Designing a minibinder against YfdN

The target is the uncharacterized protein YfdN from Escherichia coli.

Target sequence: MSMSLLNDVQKFIEAHPGCTSGDIADAFAGYSRQRVLQSASKLRQSGRVAHRCEGDTHRHFPRLTERAQDPEPQPVRETRPVRNFYVGTNDPRVILCLTRQAEELESRGLYRRAATVWMAAFRESHSQPERNNFLARRERCLRKSSKRAASGEEWYLSGNYVGA

Starting binder sequence: NMKIKKLKKIAKELEESMKIVQEMMQEAKEEGDDDMDEDLNSIMGGLQYTHVLVKDAIQDLKDQ

Predicted structure:
Amino acid sequence: MSMSLLNDVQKFIEAHPGCTSGDIADAFAGYSRQRVLQSASKLRQSGRVAHRCEGDTHRHFPRLTERAQDPEPQPVRETRPVRNFYVGTNDPRVILCLTRQAEELESRGLYRRAATVWMAAFRESHSQPERNNFLARRERCLRKSSKRAASGEEWYLSGNYVGA
Amino acid sequence: NMKIKKLKKIAKELEESMKIVQEMMQEAKEEGDDDMDEDLNSIMGGLQYTHVLVKDAIQDLKDQ
Repeated sequence: MSMSLLNDVQKFIEAHPGCTSGDIADAFAGYSRQRVLQSASKLRQSGRVAHRCEGDTHRHFPRLTERAQDPEPQPVRETRPVRNFYVGTNDPRVILCLTRQAEELESRGLYRRAATVWMAAFRESHSQPERNNFLARRERCLRKSSKRAASGEEWYLSGNYVGA
Repeated sequence: NMKIKKLKKIAKELEESMKIVQEMMQEAKEEGDDDMDEDLNSIMGGLQYTHVLVKDAIQDLKDQ
């Protein structure tokens, strides 16, 4: 995120107390709307501007009071283990290791095992595009595994797998 | 096969739910609501995982 855009959005809010996200986006038409709105959100999240929710929109105010300087200490929803049901570590070293392992298995023609590793990589990722890629790679591996079985090639190294 | 038909129905319902979540994620991104986007991303991951399990079950039945 560009610090100059973030600072410029903050200055705009200081000059226009009560402005909406739409007002901010209109004022910074030289940037993509998404970048501008993201900057406003980061300012709210970091407490560098105060805000009020009016229905579906936020109005932005300069950080001028002591109470506004301690923003959002209020509890969001309680943390729930259920929402973390699918969250792996998102550790880039773990994901890289799993990716390399899966690619190595693919190069050896061990497609059923590679698909299992791609599934593990999927479960570690917090990125939707990354998860989509891992599932596509897994599906491709499963198709290749099926073709090898139909051709009569033995896949005996995976004695612990019950694919049938 | 009745089991396959029922599982395909479940898969389709999951796909429809994923479309709804994707639309909500797009809205959250446009509004800059990072907390909602994060929550929806977690929900999407769960739906994707369940969808994979359903698809695998369908394939297993076809391979019988």

Nothing here is measured experimentally; all structures and binding effects are computational predictions.

Step 1. The mutations are Q22S and G45A. Binder Q22, in helix 1, hydrogen-bonds to target Q128, while G45, in helix 2, grazes target Y86, F122 and R131. Is this variant a stronger or a weaker binder than the starting template? Result: Neither; predicted binding is about equivalent, and the template stays. The pose shifts, A45 rests against target R131, and S22 only brushes Q128. A packing gain may be cancelling a lost hydrogen bond.

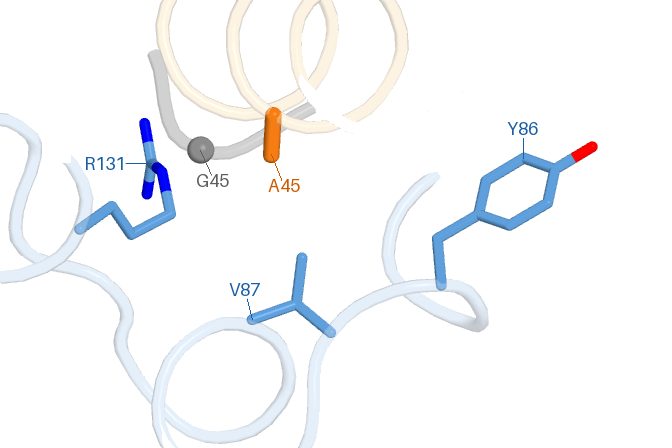
G45A with target Y86, V87 and R131, showing the old side chain in gray, the new in orange and target residues in blue. These views use one predicted model apiece and draw its polar contacts as dashes; the text counts only contacts that most of the models share.

Step 2. K29T changes a helix 1 residue with no lasting target contact, and Y49F changes a helix 2 tyrosine lying against target M119 and F122. Is binding worse or better with this pair? Result: Worse, by prediction, so neither is kept. The binder cannot be placed reliably. The tyrosine hydroxyl may matter, but threonine, a poor helix former, could also be responsible.

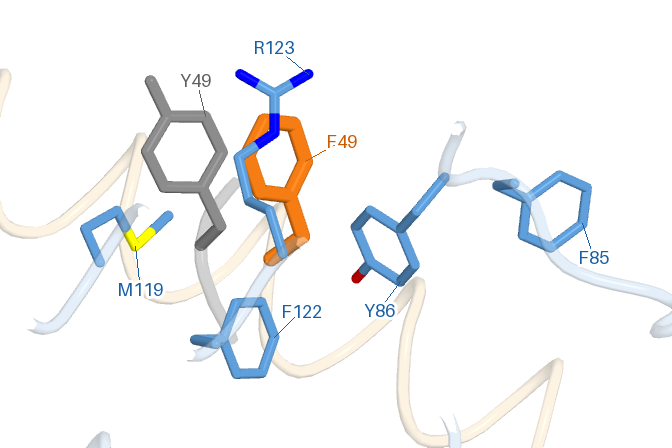
Y49F with target F85, Y86, M119, F122 and R123.

Step 3. N41D, G45S and Y49E all fall in helix 2. Binder N41 hydrogen-bonds to target R131 and the H126 backbone, G45 makes only glancing contacts, and Y49 covers target M119 and F122. Does this variant retain less affinity than the template? Result: Yes, it is predicted to retain less and is dropped. No dependable pose emerges. A charge beside that hydrophobic patch is one plausible cost.

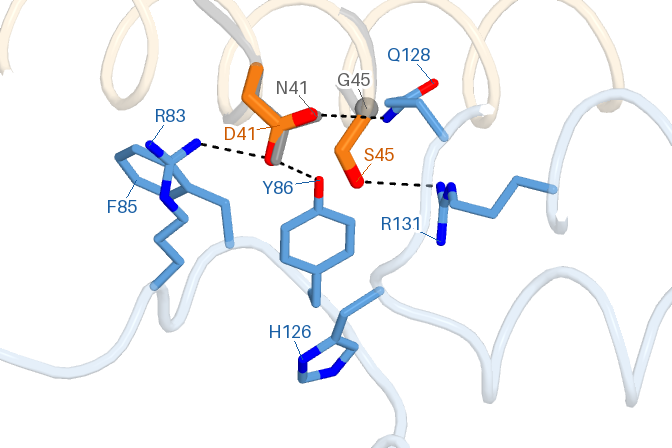
N41D and G45S, with the old binder overlaid on the new pose, near target Y86, H126, Q128 and R131.

Step 4. E30Y alters a helix 1 position with no regular target partner, and Y49I replaces the ring that meets target M119 and F122. Do they make a better or a worse binder? Result: Neither; computed binding stays comparable, and the template stands. The pose is uncertain, so this does not show that isoleucine reproduces the tyrosine's packing.

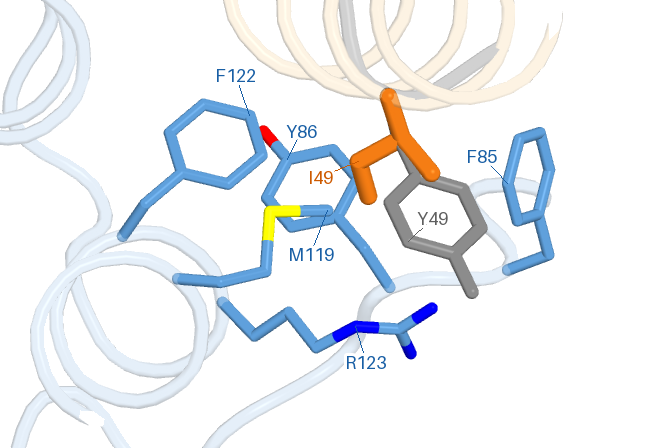
Y49I in an overlay with target F85, Y86, M119, F122 and R123.

Step 5. G45A alone adds a methyl group where the binder's glycine skims target Y86, F122 and R131. Would it be expected to raise or lower binding? Result: Raise it, most likely, and G45A enters the template. The pose shifts and A45 settles against target R131. Alanine probably fills a small gap and steadies the helix. The comparison also suggests that Q22S offsets this benefit in step 1.

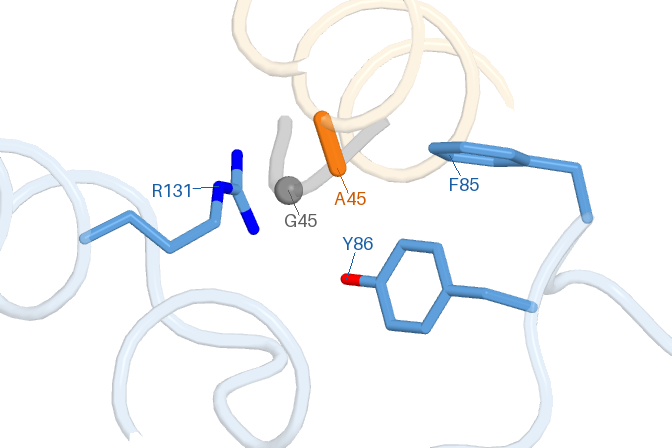
G45A with target F85, Y86 and R131.

Step 6. The mutations are S17N, E38Y and A45N. Binder S17, in helix 1, has no stable contact; in helix 2, E38 forms a salt bridge with target R83 and A45 leans on target R131. Can you order this variant without worrying about losing binding? Result: No, predicted binding drops sharply, and the template stays. No pose is trustworthy. Removing the acid or crowding position 45 with a larger polar group could each contribute.

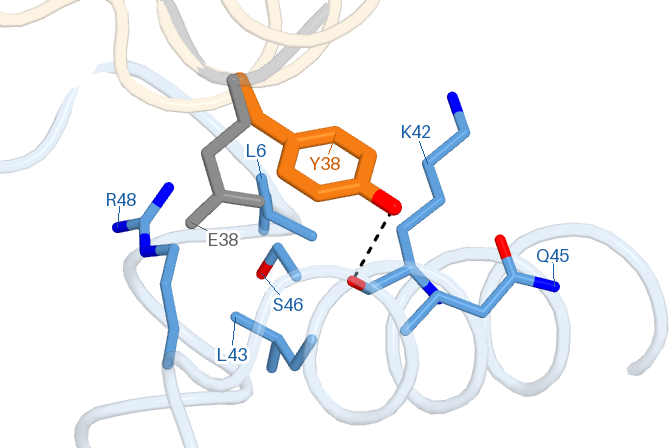
E38Y in an overlay with target K42, L43, Q45, S46 and R48.

Step 7. N41Q, M44Y and D60E lie along helix 2. Binder N41 hydrogen-bonds to target R131 and the H126 backbone, M44 brushes target Q128 and R131, and D60 has no consistent partner. Which describes the variant, a stronger binder or a weaker one? Result: A much stronger one in the prediction, and all three join the template. Y44 lies against target Q128, Q41 grazes target Y86, and E60 remains free. In the shifted pose, binder S42 hydrogen-bonds to the target F85 backbone and meets Y86, while binder I43 meets F85. Binder Q22 loses its bond to Q128, and A45 its packing against R131. The gain may come from the larger ring and from engaging the target's F85 and Y86 loop, though no mutation is isolated.

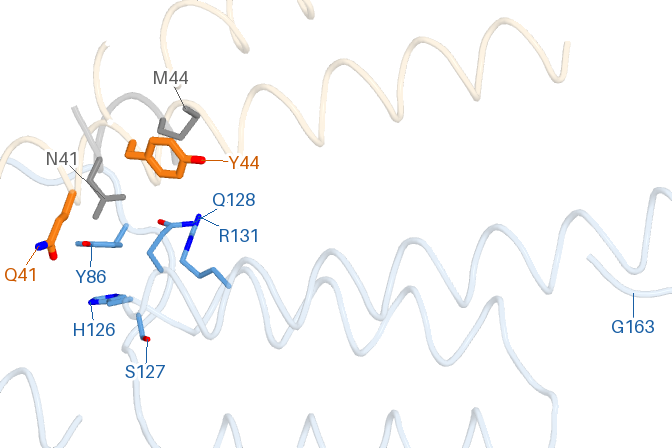
N41Q and M44Y with target Y86, H126, Q128 and R131.

Step 8. A11K puts a charge in helix 1, where the alanine makes no sustained target contact. Is binding worse or better with it? Result: Neither; it is predicted to be about unchanged, and the template keeps A11. The lysine finds no partner either, which probably explains the indifference.

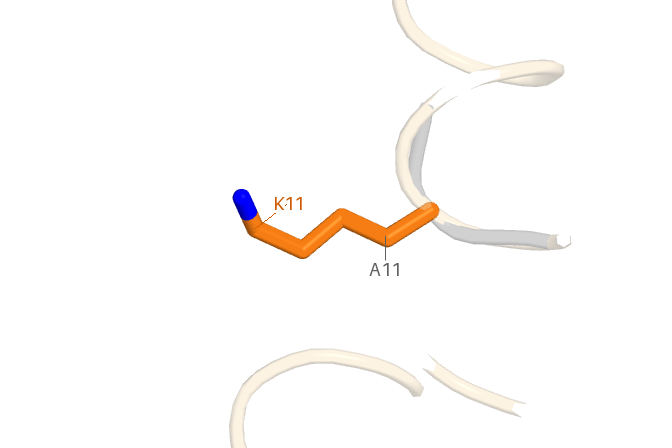
A11K in an overlay, with no target residue near enough to draw.

Step 9. E30D shortens a helix 1 acid with no lasting contact, and I43T changes the helix 2 residue resting on target F85. Does this variant retain less affinity than the template? Result: No, it is predicted to hold more, and both mutations carry forward. T43 still rests on F85, D30 stays unengaged, and a shift in pose costs binder D39 its salt bridge to target R80. These contacts do not explain the gain.

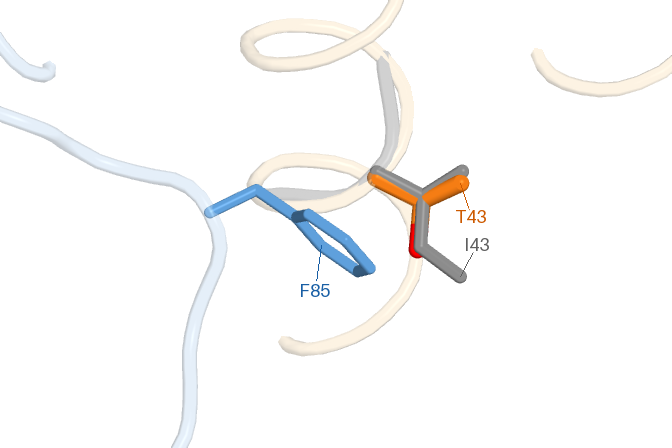
I43T in an overlay with target F85.

Step 10. T43F, Q48S and K55Y alter helix 2. Binder T43 touches target F85, and K55 has no regular partner. Binder Q48 fits against target F122 and L135 and hydrogen-bonds to Q128, R131 and N132. Would you judge this a better or a worse binder? Result: A far worse one, as modelled, and it is discarded. The binder docks differently: F43 takes over Q48's former site, S48 hydrogen-bonds to target E66, and Y55 meets target H51, R52 and C53. Serine is probably too short for glutamine's network, and phenylalanine may compete for its place.

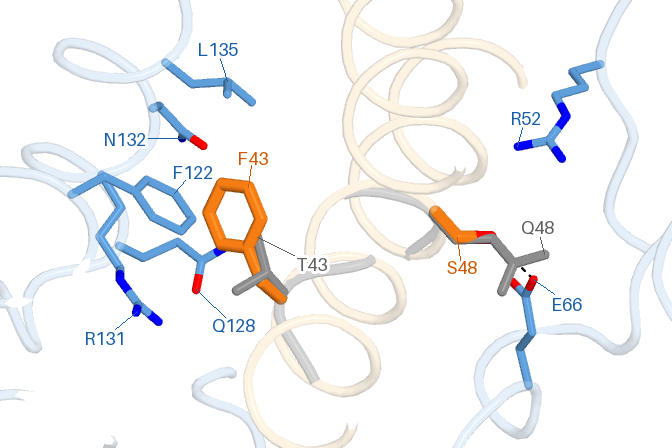
Q48S and T43F in an overlay with target E66, F122, Q128, R131, N132 and L135.

Step 11. E38G, Q41D and Y44M come together in helix 2. Binder E38 now lacks a stable contact, Q41 skims target Y86, and Y44 presses on target Q128. Should they raise or lower binding? Result: Lower it greatly, the prediction says, so the template stays. M44 still contacts Q128 and D41 hydrogen-bonds to Y86, but as the pose shifts, binder S42 releases target F85 and Y86, and binder Q48 leaves target L135. Losing the ring may unseat the helix, and glycine may loosen it.

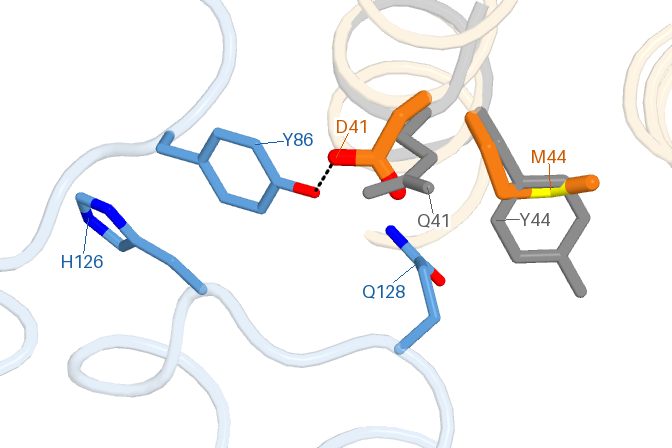
Q41D and Y44M in an overlay with target Y86, H126 and Q128.

Step 12. K19Y replaces a helix 1 lysine that has no persistent target contact. Can you order it without fear of losing binding? Result: Yes, predicted binding holds about steady, though the mutation is not adopted. Y19 also lacks a partner. The shifted pose adds salt bridges from binder D35 to target K42 and binder E38 to target R35, with no evident benefit.

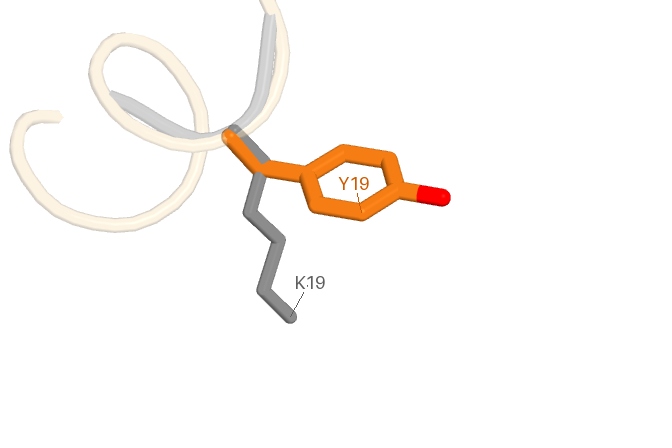
K19Y in an overlay, with no target residue close enough to show.

Step 13. Q22S accompanies Q41D and Y44M. Binder Q22 no longer has a regular partner, Q41 lightly touches target Y86, and Y44 sits against target Q128. Is this a stronger or a weaker binder than the template? Result: A much weaker one, by computation, and it is set aside. D41 hydrogen-bonds to Y86, but M44 scarcely reaches Q128. Binder S42, Q48 and Y49 lose contacts with target Y86, Q128 and V87, respectively. The resemblance to step 11 points toward the shared mutations.

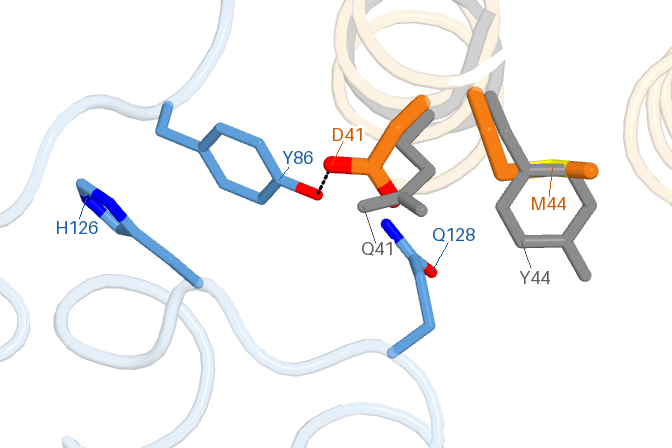
Q41D and Y44M in an overlay beside target Y86, H126 and Q128.

Step 14. S42E, Y44D and K55N make helix 2 more negative. Binder S42 holds the target F85 backbone and Y86, Y44 meets target Q128, and K55 is unengaged. Is binding worse or better? Result: Far worse in the prediction, and none is kept. E42 reaches target Q34, R83 and F85, while D44 hardly touches Q128. The shift brings binder E31 and D33 near target D56, so like-charge repulsion may compound the lost packing.

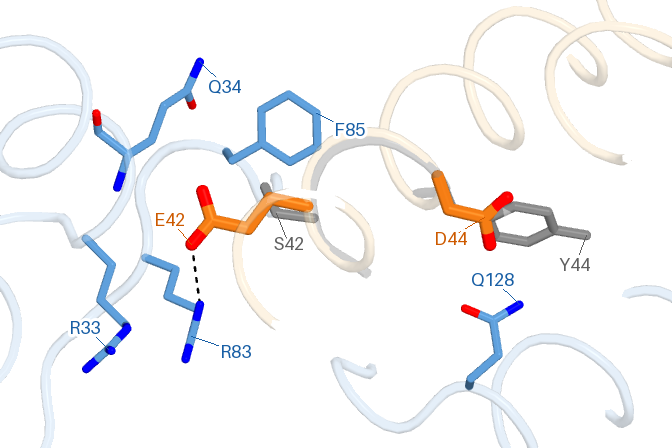
S42E and Y44D in an overlay with target Q34, R83, F85 and Q128.

Step 15. Q41N, Y44M and E60D restore starting residues in helix 2. Binder Q41 brushes target Y86, Y44 rests on target Q128, and E60 is free. Does this variant retain less affinity? Result: Yes, less is predicted, and the template stands. N41 regains its bonds to target H126 and R131, and binder Q22 its bond to Q128. However, M44 makes only glancing contacts, binder Q48 loses Q128, and binder V52 loses target F122. The recovered bonds apparently cannot compensate for poorer seating.

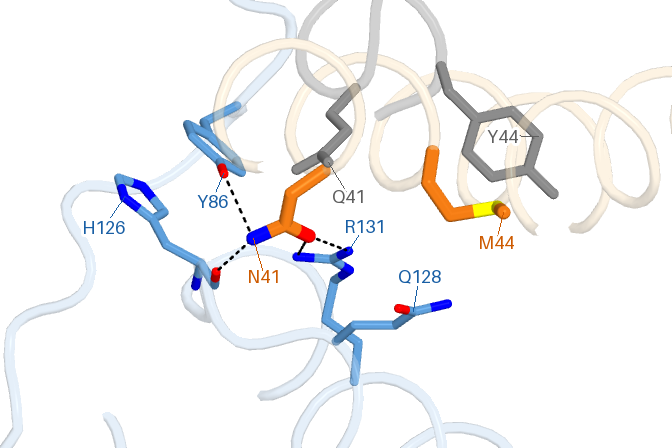
Q41N and Y44M with target Y86, H126, Q128 and R131.

Step 16. Y44M and A45G change neighbors in helix 2. Binder Y44 contacts target Q128, while A45 nestles against target Y86 and hydrogen-bonds through its backbone to target R131. Would you expect binding to rise or fall? Result: Predicted binding falls steeply, so both are rejected. G45 keeps the backbone bond, but M44 only grazes Q128, and binder S42 and Y49 lose their hold on target F85, Y86 and V87. The ring and methyl group together probably position the helix against this loop.

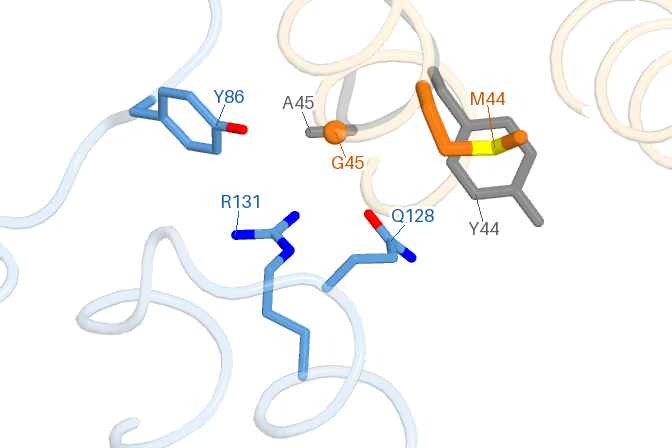
A45G and Y44M with target Y86, Q128 and R131.

Step 17. E38F places an aromatic ring in helix 2, where the template's glutamate has no lasting contact. Does it make a better or a worse binder? Result: A worse one, as predicted, and E38 stays. F38 lies against target V82, and the shifted pose adds contacts, including a salt bridge from binder D39 to target R80. These additions leave the loss unexplained.

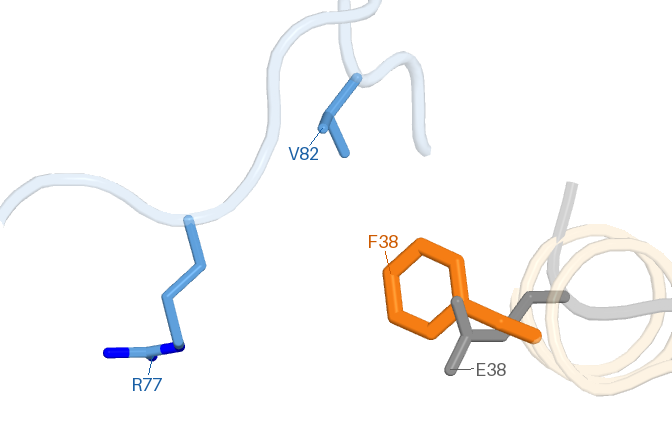
E38F with target R77 and V82.

The best design overall is the template from step 9, carrying E30D, N41Q, I43T, M44Y, G45A and D60E. It is predicted to bind far better than the start, with a confidently modelled interface.

Final binder sequence: NMKIKKLKKIAKELEESMKIVQEMMQEAKDEGDDDMDEDLQSTYAGLQYTHVLVKDAIQELKDQ

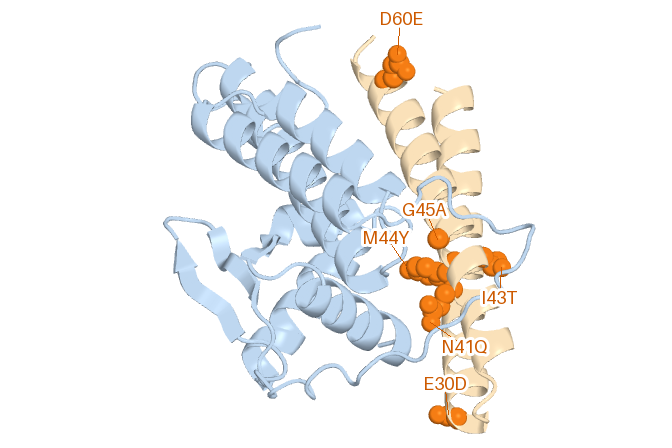
The final complex, with the target pale blue, the binder pale orange and side chains that differ from the start as orange spheres.

Against YfdN, the predictions favor an interface carried by binder helix 2. Toward the target's loop, they favor small side chains: binder S42 bonds to the target F85 backbone, T43 rests on F85, and A45 meets target Y86. Alanine at 45 is the only gain shown by a single mutation. They also favor tyrosine at binder position 44, against target Q128; every variant that removes it fares worse, although each carries other mutations.

Toward the target's helices, the favored design keeps a long polar side chain, binder Q48, bonding to target Q128, R131 and N132. Aromatic Y49 and nonpolar V52 on the binder cover the patch of target M119, F122 and L135, and binder D56 pairs with target R138. Positions 52 and 56 are never varied, so their roles rest on modelled contacts alone. The predictions disfavor phenylalanine at binder position 38, and combinations that shorten Q48, put a ring at 43, replace A45, or bring acids to 41, 42, 44 or 49, even when new contacts appear elsewhere.